The target is glutathione S-transferase from Panicoideae.

Target sequence: MPVLLHGGRPVCESLVIVQYVDEAFAGAGPRILPIDPYDRAVHRFWAEYADAKLPTVLRTLRGMIDGDKAEAAKQVAAALGQLEEAFAGCSKGRHFFAGDDVGFLDIVLGSYVGWFRAAELVTGQPVLDETRTPRLAAWAARFCAHDAVRDVKPDPVRLVEFGEALRAALAANASRP

Starting minibinder sequence: MKVTIILTIDPETGESTVVIEITEDLTPDELILIFILLLGVDEDIPKPFVDKFAKKLKLGPPIEIKNDDGTTTFIYR

The two are predicted to dock like this:
Amino acid sequence: MPVLLHGGRPVCESLVIVQYVDEAFAGAGPRILPIDPYDRAVHRFWAEYADAKLPTVLRTLRGMIDGDKAEAAKQVAAALGQLEEAFAGCSKGRHFFAGDDVGFLDIVLGSYVGWFRAAELVTGQPVLDETRTPRLAAWAARFCAHDAVRDVKPDPVRLVEFGEALRAALAANASRP
Amino acid sequence: MKVTIILTIDPETGESTVVIEITEDLTPDELILIFILLLGVDEDIPKPFVDKFAKKLKLGPPIEIKNDDGTTTFIYR
């Protein structure tokens, strides 16, 4: 759970912090949230949708928490199906959710791409399925190739290795007297 | 400098927390990095992920502090 300290004052919750930073530093660079109030509301909705639907099911698929992996796979597929339609609507034929460049919703969903790939490596099954969600699959490739993302995006193999190491450490600690 | 990252890891629970302090205006490139970091630290955060951002933000190597409660804190300045 991230906390931002700005002027000695805490701001909590990642989605709240990102919006705060966009507003507080509005003069430093292009705004990442849409200017149009309706578009902004739609992008915020889909960010909250992703935050509500994805984290737990992806942890289940990756074996980080107990759960029904077949059900988690169905839930991820359903959520990505909704997000595929959202991409068509939000992008308006452009390359990113925000249009011509990476914006708020692109960054929110882009933060999951490494975890989608990690889940694919662990399960051996597609998560970003090019046949079911071709727009999202193409978008994810563009997001990961973007100059601002390319050097900092997580390597899915390393994410899997991290999860294996963490589970091994927790198992070793649990077996100690 | 402009950004301090404080990463605390609890090996017993696997929980991590990230505190980011910003004390000066950021360049556009730094803003994008902060946005990506903020959203990435909500997941299971490996230290190597934070290390990448610290490197791109040109922060020095972290100071490691072992806390009395068994957690470890890494401070990137």

All structures and binding outcomes described here are computational predictions, and none has been measured.

In the binder's first helix, Phe35 touches target Val18, Val21, Asp22, Ile32 and Ile107. What happens when Phe35Ala cuts its ring back to a methyl group?

Prediction: The variant is predicted to bind more tightly and becomes the parent sequence, on which further substitutions are made. Ala35 still touches target Val18 and Ile107, while binder Leu31 takes over target Val21 and Ile32. The ring may have been too bulky for the helix to settle against this surface.

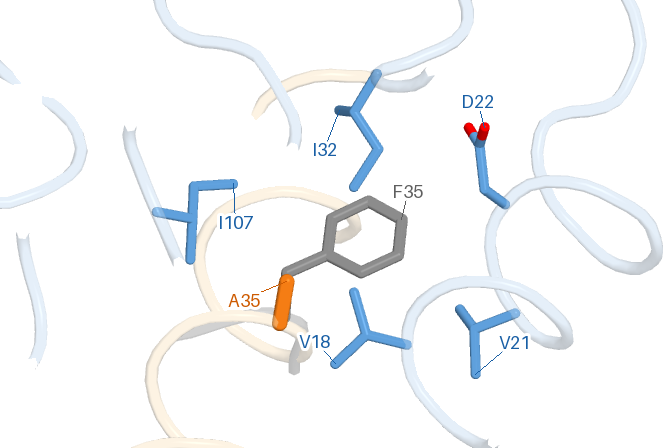
Phe35Ala, with the old side chain in gray, the new one in orange, and target Val18, Val21, Asp22, Ile32 and Ile107 in blue. The close-ups each come from a single predicted structure, whose polar contacts are dashed; the text counts only contacts that most of the models share.

Binder Glu43 rests against target Trp115, and binder Lys56 forms a salt bridge with target Asp151 while touching Val152. What do Glu43Ser and Lys56Arg do together?

Prediction: Binding is expected to stay about the same, so the parent sequence stands. Both new residues keep the old contacts, and Arg56 adds a hydrogen bond to the backbone of target Asp147, without evident benefit to the pair.

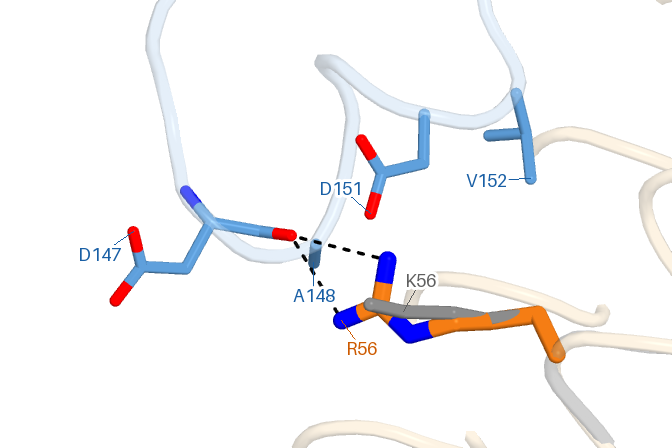
Lys56Arg beside target Asp147, Ala148, Asp151 and Val152.

Glu21, on the binder's second strand, touches target Leu5, and Phe49, in its second helix, touches target Pro154. How does a variant with Glu21Asp and Phe49Trp fare?

Prediction: The pair is predicted to be tolerated, but is not adopted. Both contacts survive, and Trp49 adds a hydrogen bond to the backbone of target Val152. An acid for an acid and a ring for a ring probably preserve much the same fit.

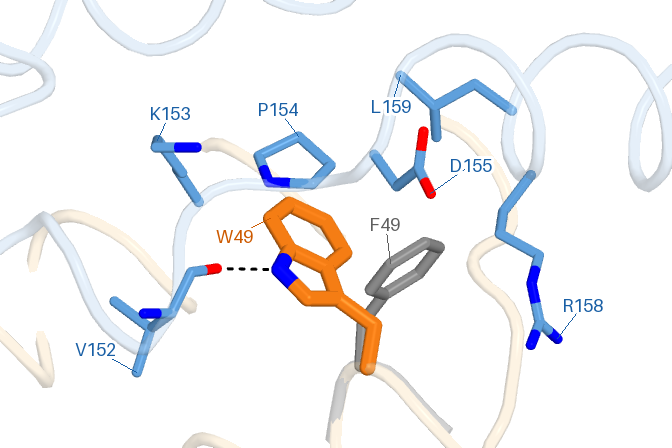
Phe49Trp with target Val152, Pro154, Arg158 and Leu159.

What if Glu43Asn alone puts a shorter, neutral side chain at the binder position that touches target Trp115?

Prediction: Computed binding hardly changes, and the parent sequence stays. Asn43 touches target Tyr112 and makes a backbone hydrogen bond with Trp115, while binder Asp44 gains a salt bridge to target Arg59. These polar contacts may only repay the cost of displacing water.

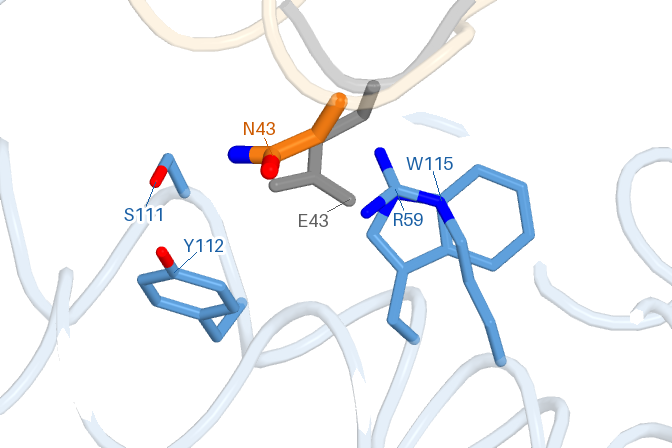
Glu43Asn among target Arg59, Ser111, Tyr112 and Trp115.

Does an aromatic ring, introduced by Glu43Tyr, behave differently from the glutamate lying against target Trp115?

Prediction: This substitution is also predicted to be neutral and is set aside. Tyr43 touches target Trp115 and Pro154 and donates a hydrogen bond to the backbone of Ser111. With such different side chains faring alike, position 43 appears permissive.

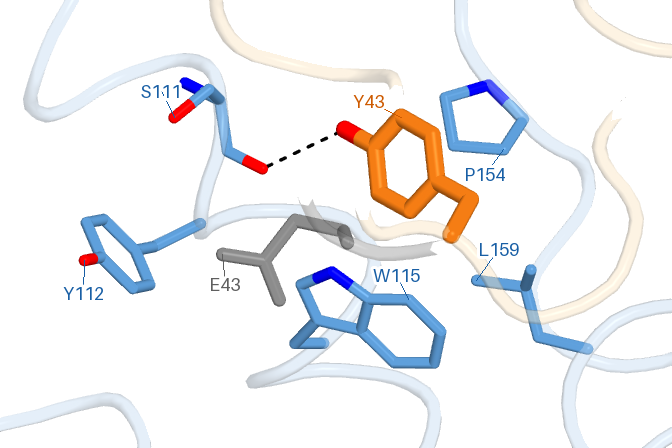
Glu43Tyr near target Ser111, Trp115 and Pro154.

Phe53, in the binder's second helix, leans on target Val152. What follows when Phe53Glu replaces its ring with an acid?

Prediction: The change is predicted to be tolerated, leaving the parent sequence in place. Glu53 still reaches target Val152, perhaps through its methylene groups. Elsewhere, binder Leu33 shifts from target Val152 to Ala148, and binder Asp42 loses its hydrogen bond to target Ser14. The ring seems dispensable.

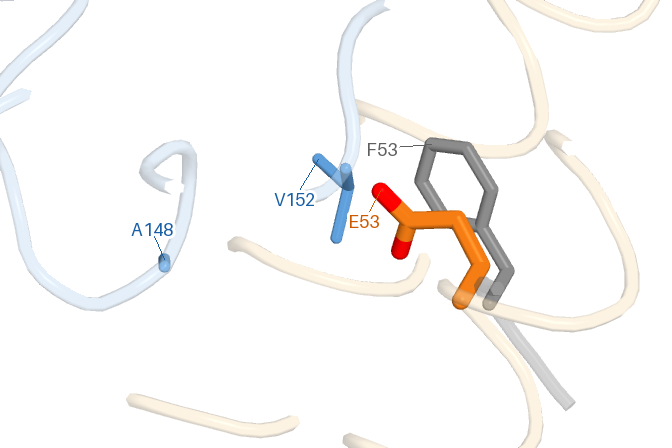
Phe53Glu next to target Ala148 and Val152.

Binder Lys56 pairs with target Asp151 and touches Val152. What does reversing its charge with Lys56Glu do?

Prediction: Modelled binding is about the same, and the substitution is not kept. Glu56 touches both target residues, although it now brings a negative charge close to Asp151. The contacts do not explain why this costs so little, though screening by water is one possibility.

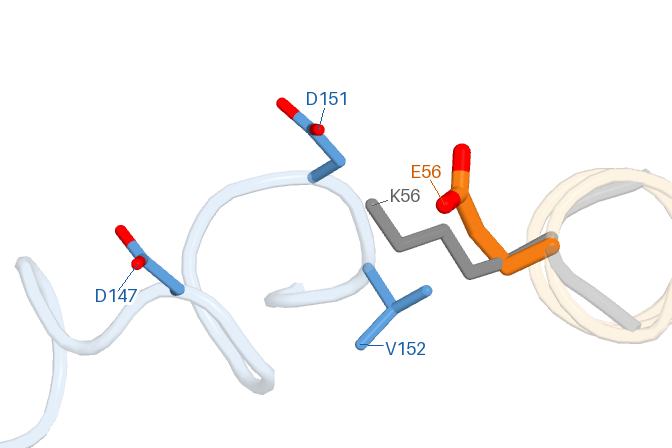
Lys56Glu with target Asp147, Asp151 and Val152.

Glu24, in a binder loop, only grazes target Phe25. Does shortening it with Glu24Asp matter?

Prediction: No real change in binding is predicted, and the parent sequence is retained. Asp24 has the same charge and the same marginal contact, which suggests that the length of this acid matters little.

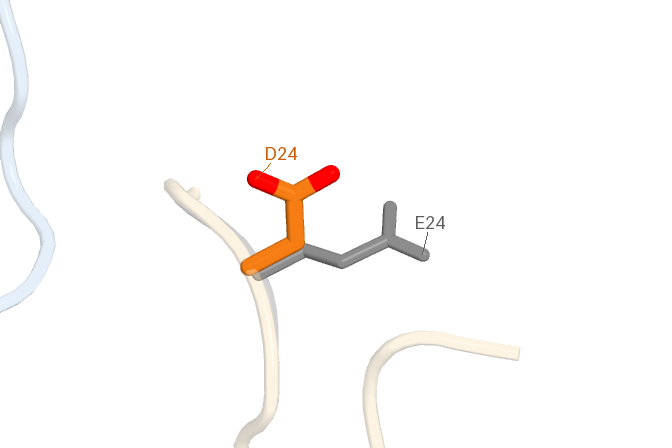
Glu24Asp, with no target residue near enough to be shown.

Binder Thr13 lies at the fringe of target Leu166, Leu170 and Asn173, and binder Asp44 brushes target Phe162. Binder Glu21 touches target Leu5, and binder Ala35 meets target Val18 and Ile107. What comes of combining Thr13Lys, Glu21Asp, Ala35Phe and Asp44Glu?

Prediction: This variant is predicted to bind more weakly and is dropped. Lys13 remains peripheral, Asp21 keeps its contact, and Glu44 reaches target Pro154. Phe35 recovers its original contacts, but binder Ile22 loses target Val21, and binder Asp25 loses target Phe25 and Gly27. The restored ring is a plausible cause, since removing it alone was favorable, although the other substitutions may contribute.

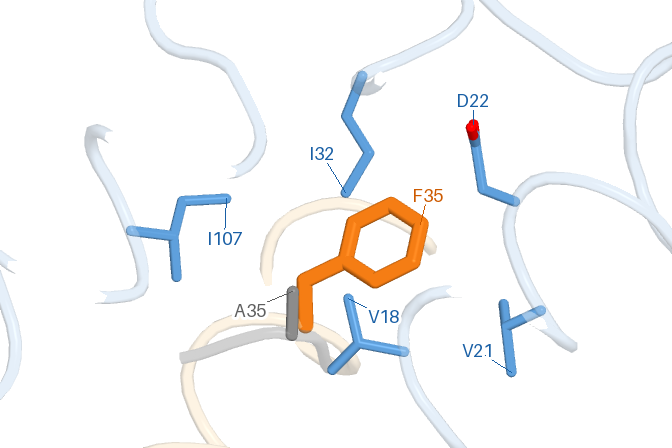
Ala35Phe facing target Val18, Val21, Asp22, Ile32 and Ile107.

Ile36, in the binder's first helix, touches target Ile107 and Val149, while binder Glu43 sits against target Trp115. How does the complex respond to Ile36Leu with Glu43Asn?

Prediction: Together they are predicted to stabilize the complex, and both enter the parent sequence. Leu36 contacts target Ile107, Ser111 and Phe143, whereas Asn43 makes only glancing contacts. Binder Ser16 and Val18 also gain backbone hydrogen bonds to target Met1. Because Glu43Asn alone was neutral, Ile36Leu probably drives the gain. Leucine branches farther from the backbone than isoleucine, which generally suits a helix and may fit this largely nonpolar patch better.

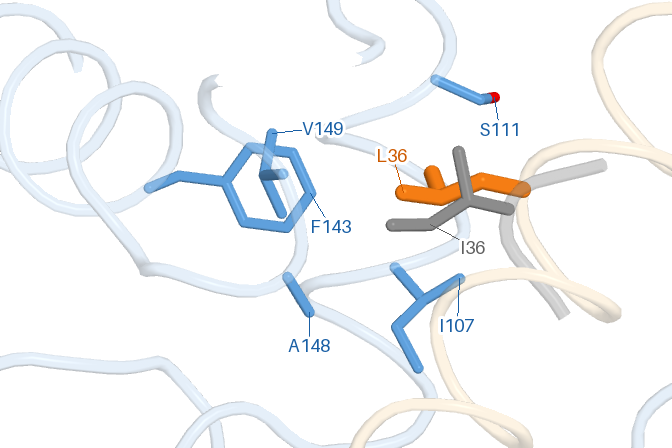
Ile36Leu among target Ile107, Ser111, Phe143, Ala148 and Val149.

Binder Val18 pairs with the target backbone at Met1 and Val3 and touches Pro2. Binder Leu31 meets target Ala26 and Ile32, binder Ala35 meets target Val18 and Ile107, and binder Pro48 meets target Phe162. What is the effect of enlarging them all with Val18Met, Leu31Phe, Ala35Leu and Pro48Trp?

Prediction: The combination is predicted to diminish binding and is discarded. Met18 keeps the backbone pairing but loses target Pro2. Phe31 moves to target Val21 and Phe25, Leu35 also reaches target Val21, and Trp48 lies against target Pro154, Arg158 and Leu159. Binder Ile22 and Asp25 lose the same contacts as when Phe35 returned. That hints at crowding around position 35, but no single substitution can be blamed.

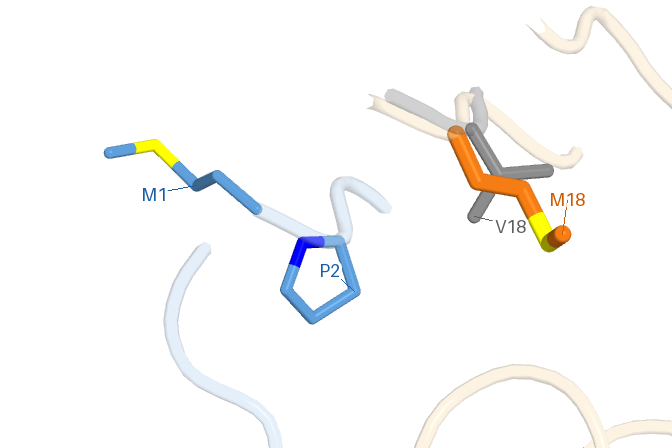
Val18Met alongside target Met1 and Pro2.

Binder Leu38 touches target Ile17 and Val18. In the binder loop after the first helix, Asp44 forms a salt bridge with target Arg59, and Ile45 skims target Trp115. Binder Phe49 contacts target Pro154, Arg158, Leu159 and Phe162. What happens with Leu38Thr, Asp44Gly, Ile45Leu and Phe49Asp?

Prediction: The set is predicted to boost binding, making this variant the parent sequence. Thr38 keeps the leucine's contacts and adds target Pro2 and Ser14. Gly44 gives up its predecessor's salt bridge, Leu45 reaches target Pro154, and Asp49 touches that proline while forming a salt bridge with target Arg158. Glycine may let the loop bring Leu45 into place as the aspartate meets a complementary charge, but the individual contributions cannot be separated.

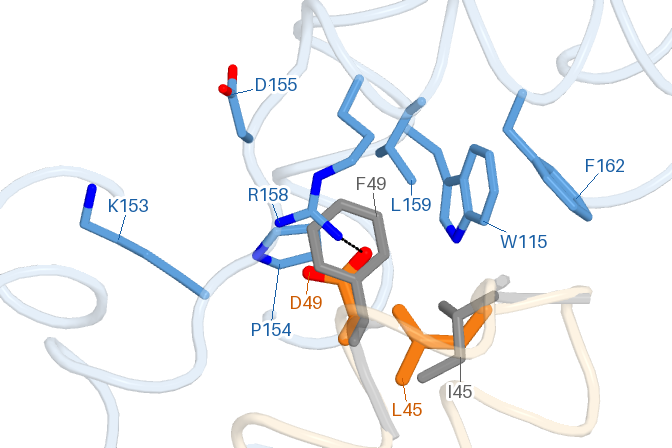
Phe49Asp and Ile45Leu with target Trp115, Pro154, Arg158, Leu159 and Phe162.

On the binder's strand, Val18 touches target Pro2 and makes backbone hydrogen bonds to Met1 and Val3. What does Val18Leu change?

Prediction: Expected binding is much as before, so valine stays. Leu18 retains target Pro2 and Val3 but loses the bond to Met1, suggesting that this end of the strand pairing has some leeway.

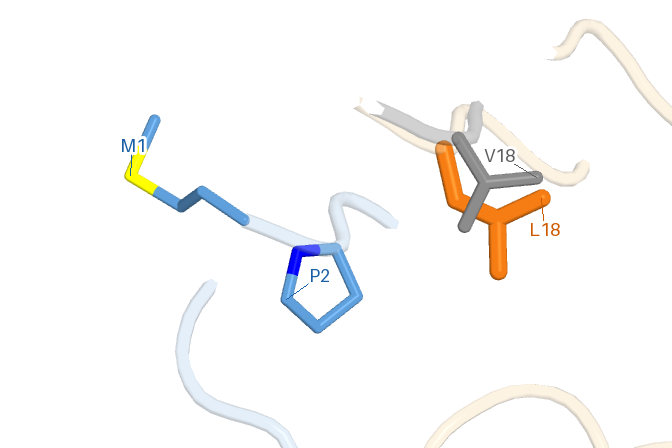
Val18Leu beside target Met1 and Pro2.

Asp25, in a binder loop, lies against target Phe25 and Gly27, and binder Phe53 touches target Val152. How do Asp25Gln and Phe53Tyr affect the complex?

Prediction: They are predicted to be tolerated and are not carried forward. Gln25 touches target Ala26 and Gly27, and Tyr53 stays on target Val152. The salt bridge from binder Asp49 to target Arg158 disappears, so that bridge alone is unlikely to explain the earlier gain.

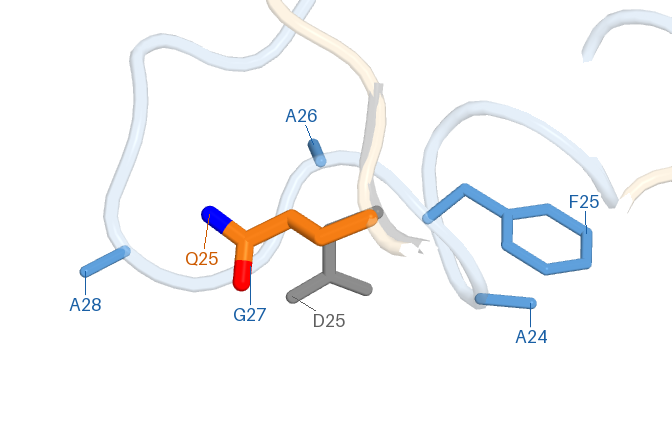
Asp25Gln near target Ala24, Phe25, Ala26, Gly27 and Ala28.

Binder Val19 touches target Leu5, binder Asp29 touches target Ala148, and binder Ala35 touches target Val18 and Ile107. Binder Asp42 contacts target Pro2 and hydrogen-bonds to Ser14, close to the negative charge of target Asp51. What results from Val19Ile, Asp29Ser, Ala35Ser and Asp42Glu?

Prediction: The variant is predicted to bind about as tightly as the parent sequence, which is kept. Ile19 and Ser35 preserve the old contacts, while Ser29 nearly loses its own. Glu42 sheds both the hydrogen bond and the nearby like charge, effects that may cancel. Serine's apparent fit at position 35 agrees with a preference for small side chains there.

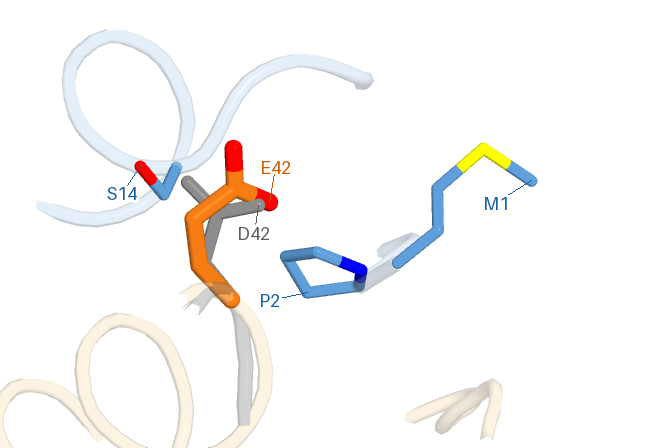
Asp42Glu with target Met1, Pro2 and Ser14.

Binder Ile20 pairs with the target backbone at Val3 and Leu5, and its side chain rests on target Leu4. What does Ile20Phe do here?

Prediction: Computed binding is essentially unchanged, and isoleucine remains. Phe20 keeps all of these contacts, probably because the pairing relies on backbone atoms and either nonpolar side chain can cover target Leu4.

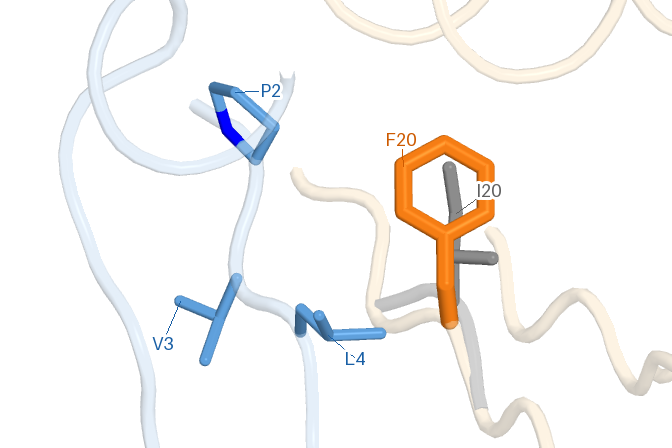
Ile20Phe alongside target Pro2, Val3 and Leu4.

The best design carries Phe35Ala, Ile36Leu, Leu38Thr, Glu43Asn, Asp44Gly, Ile45Leu and Phe49Asp. It is predicted to bind far more tightly than the starting design, and its interface is modelled with confidence.

Final sequence: MKVTIILTIDPETGESTVVIEITEDLTPDELILIALLTLGVDNGLPKPDVDKFAKKLKLGPPIEIKNDDGTTTFIYR

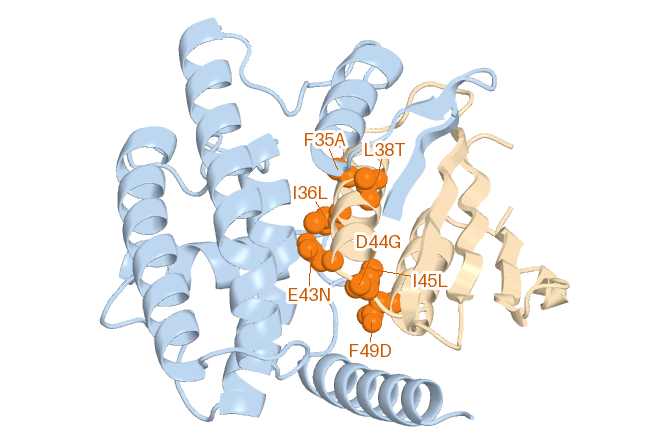
The final complex, with the target in pale blue, the binder in pale orange, and side chains that differ from the start as orange spheres.

Against this target, the predictions favor a binder strand, residues 16 to 22, that pairs with the target backbone from Met1 to Leu5 and presents nonpolar side chains at 18, 20 and 22. Beside it, they favor a helix whose residues 31, 32, 35, 36 and 39 cover the hydrophobic surface around target Val18, Ile32, Ile107 and Phe143. The clearest preferences are a small residue at binder position 35 and leucine at 36. Thr38, Gly44, Leu45 and Asp49 are favored as a group, with the last two facing target Pro154.

Binder positions 43, 53 and 56 accept varied chemistry, and extra hydrogen bonds at 43 and 56 bring no predicted gain. The main thing to avoid is bulk at position 35: every design with a large side chain there is predicted to bind more weakly than the alanine design it is compared with, even though the larger residue touches more of the target.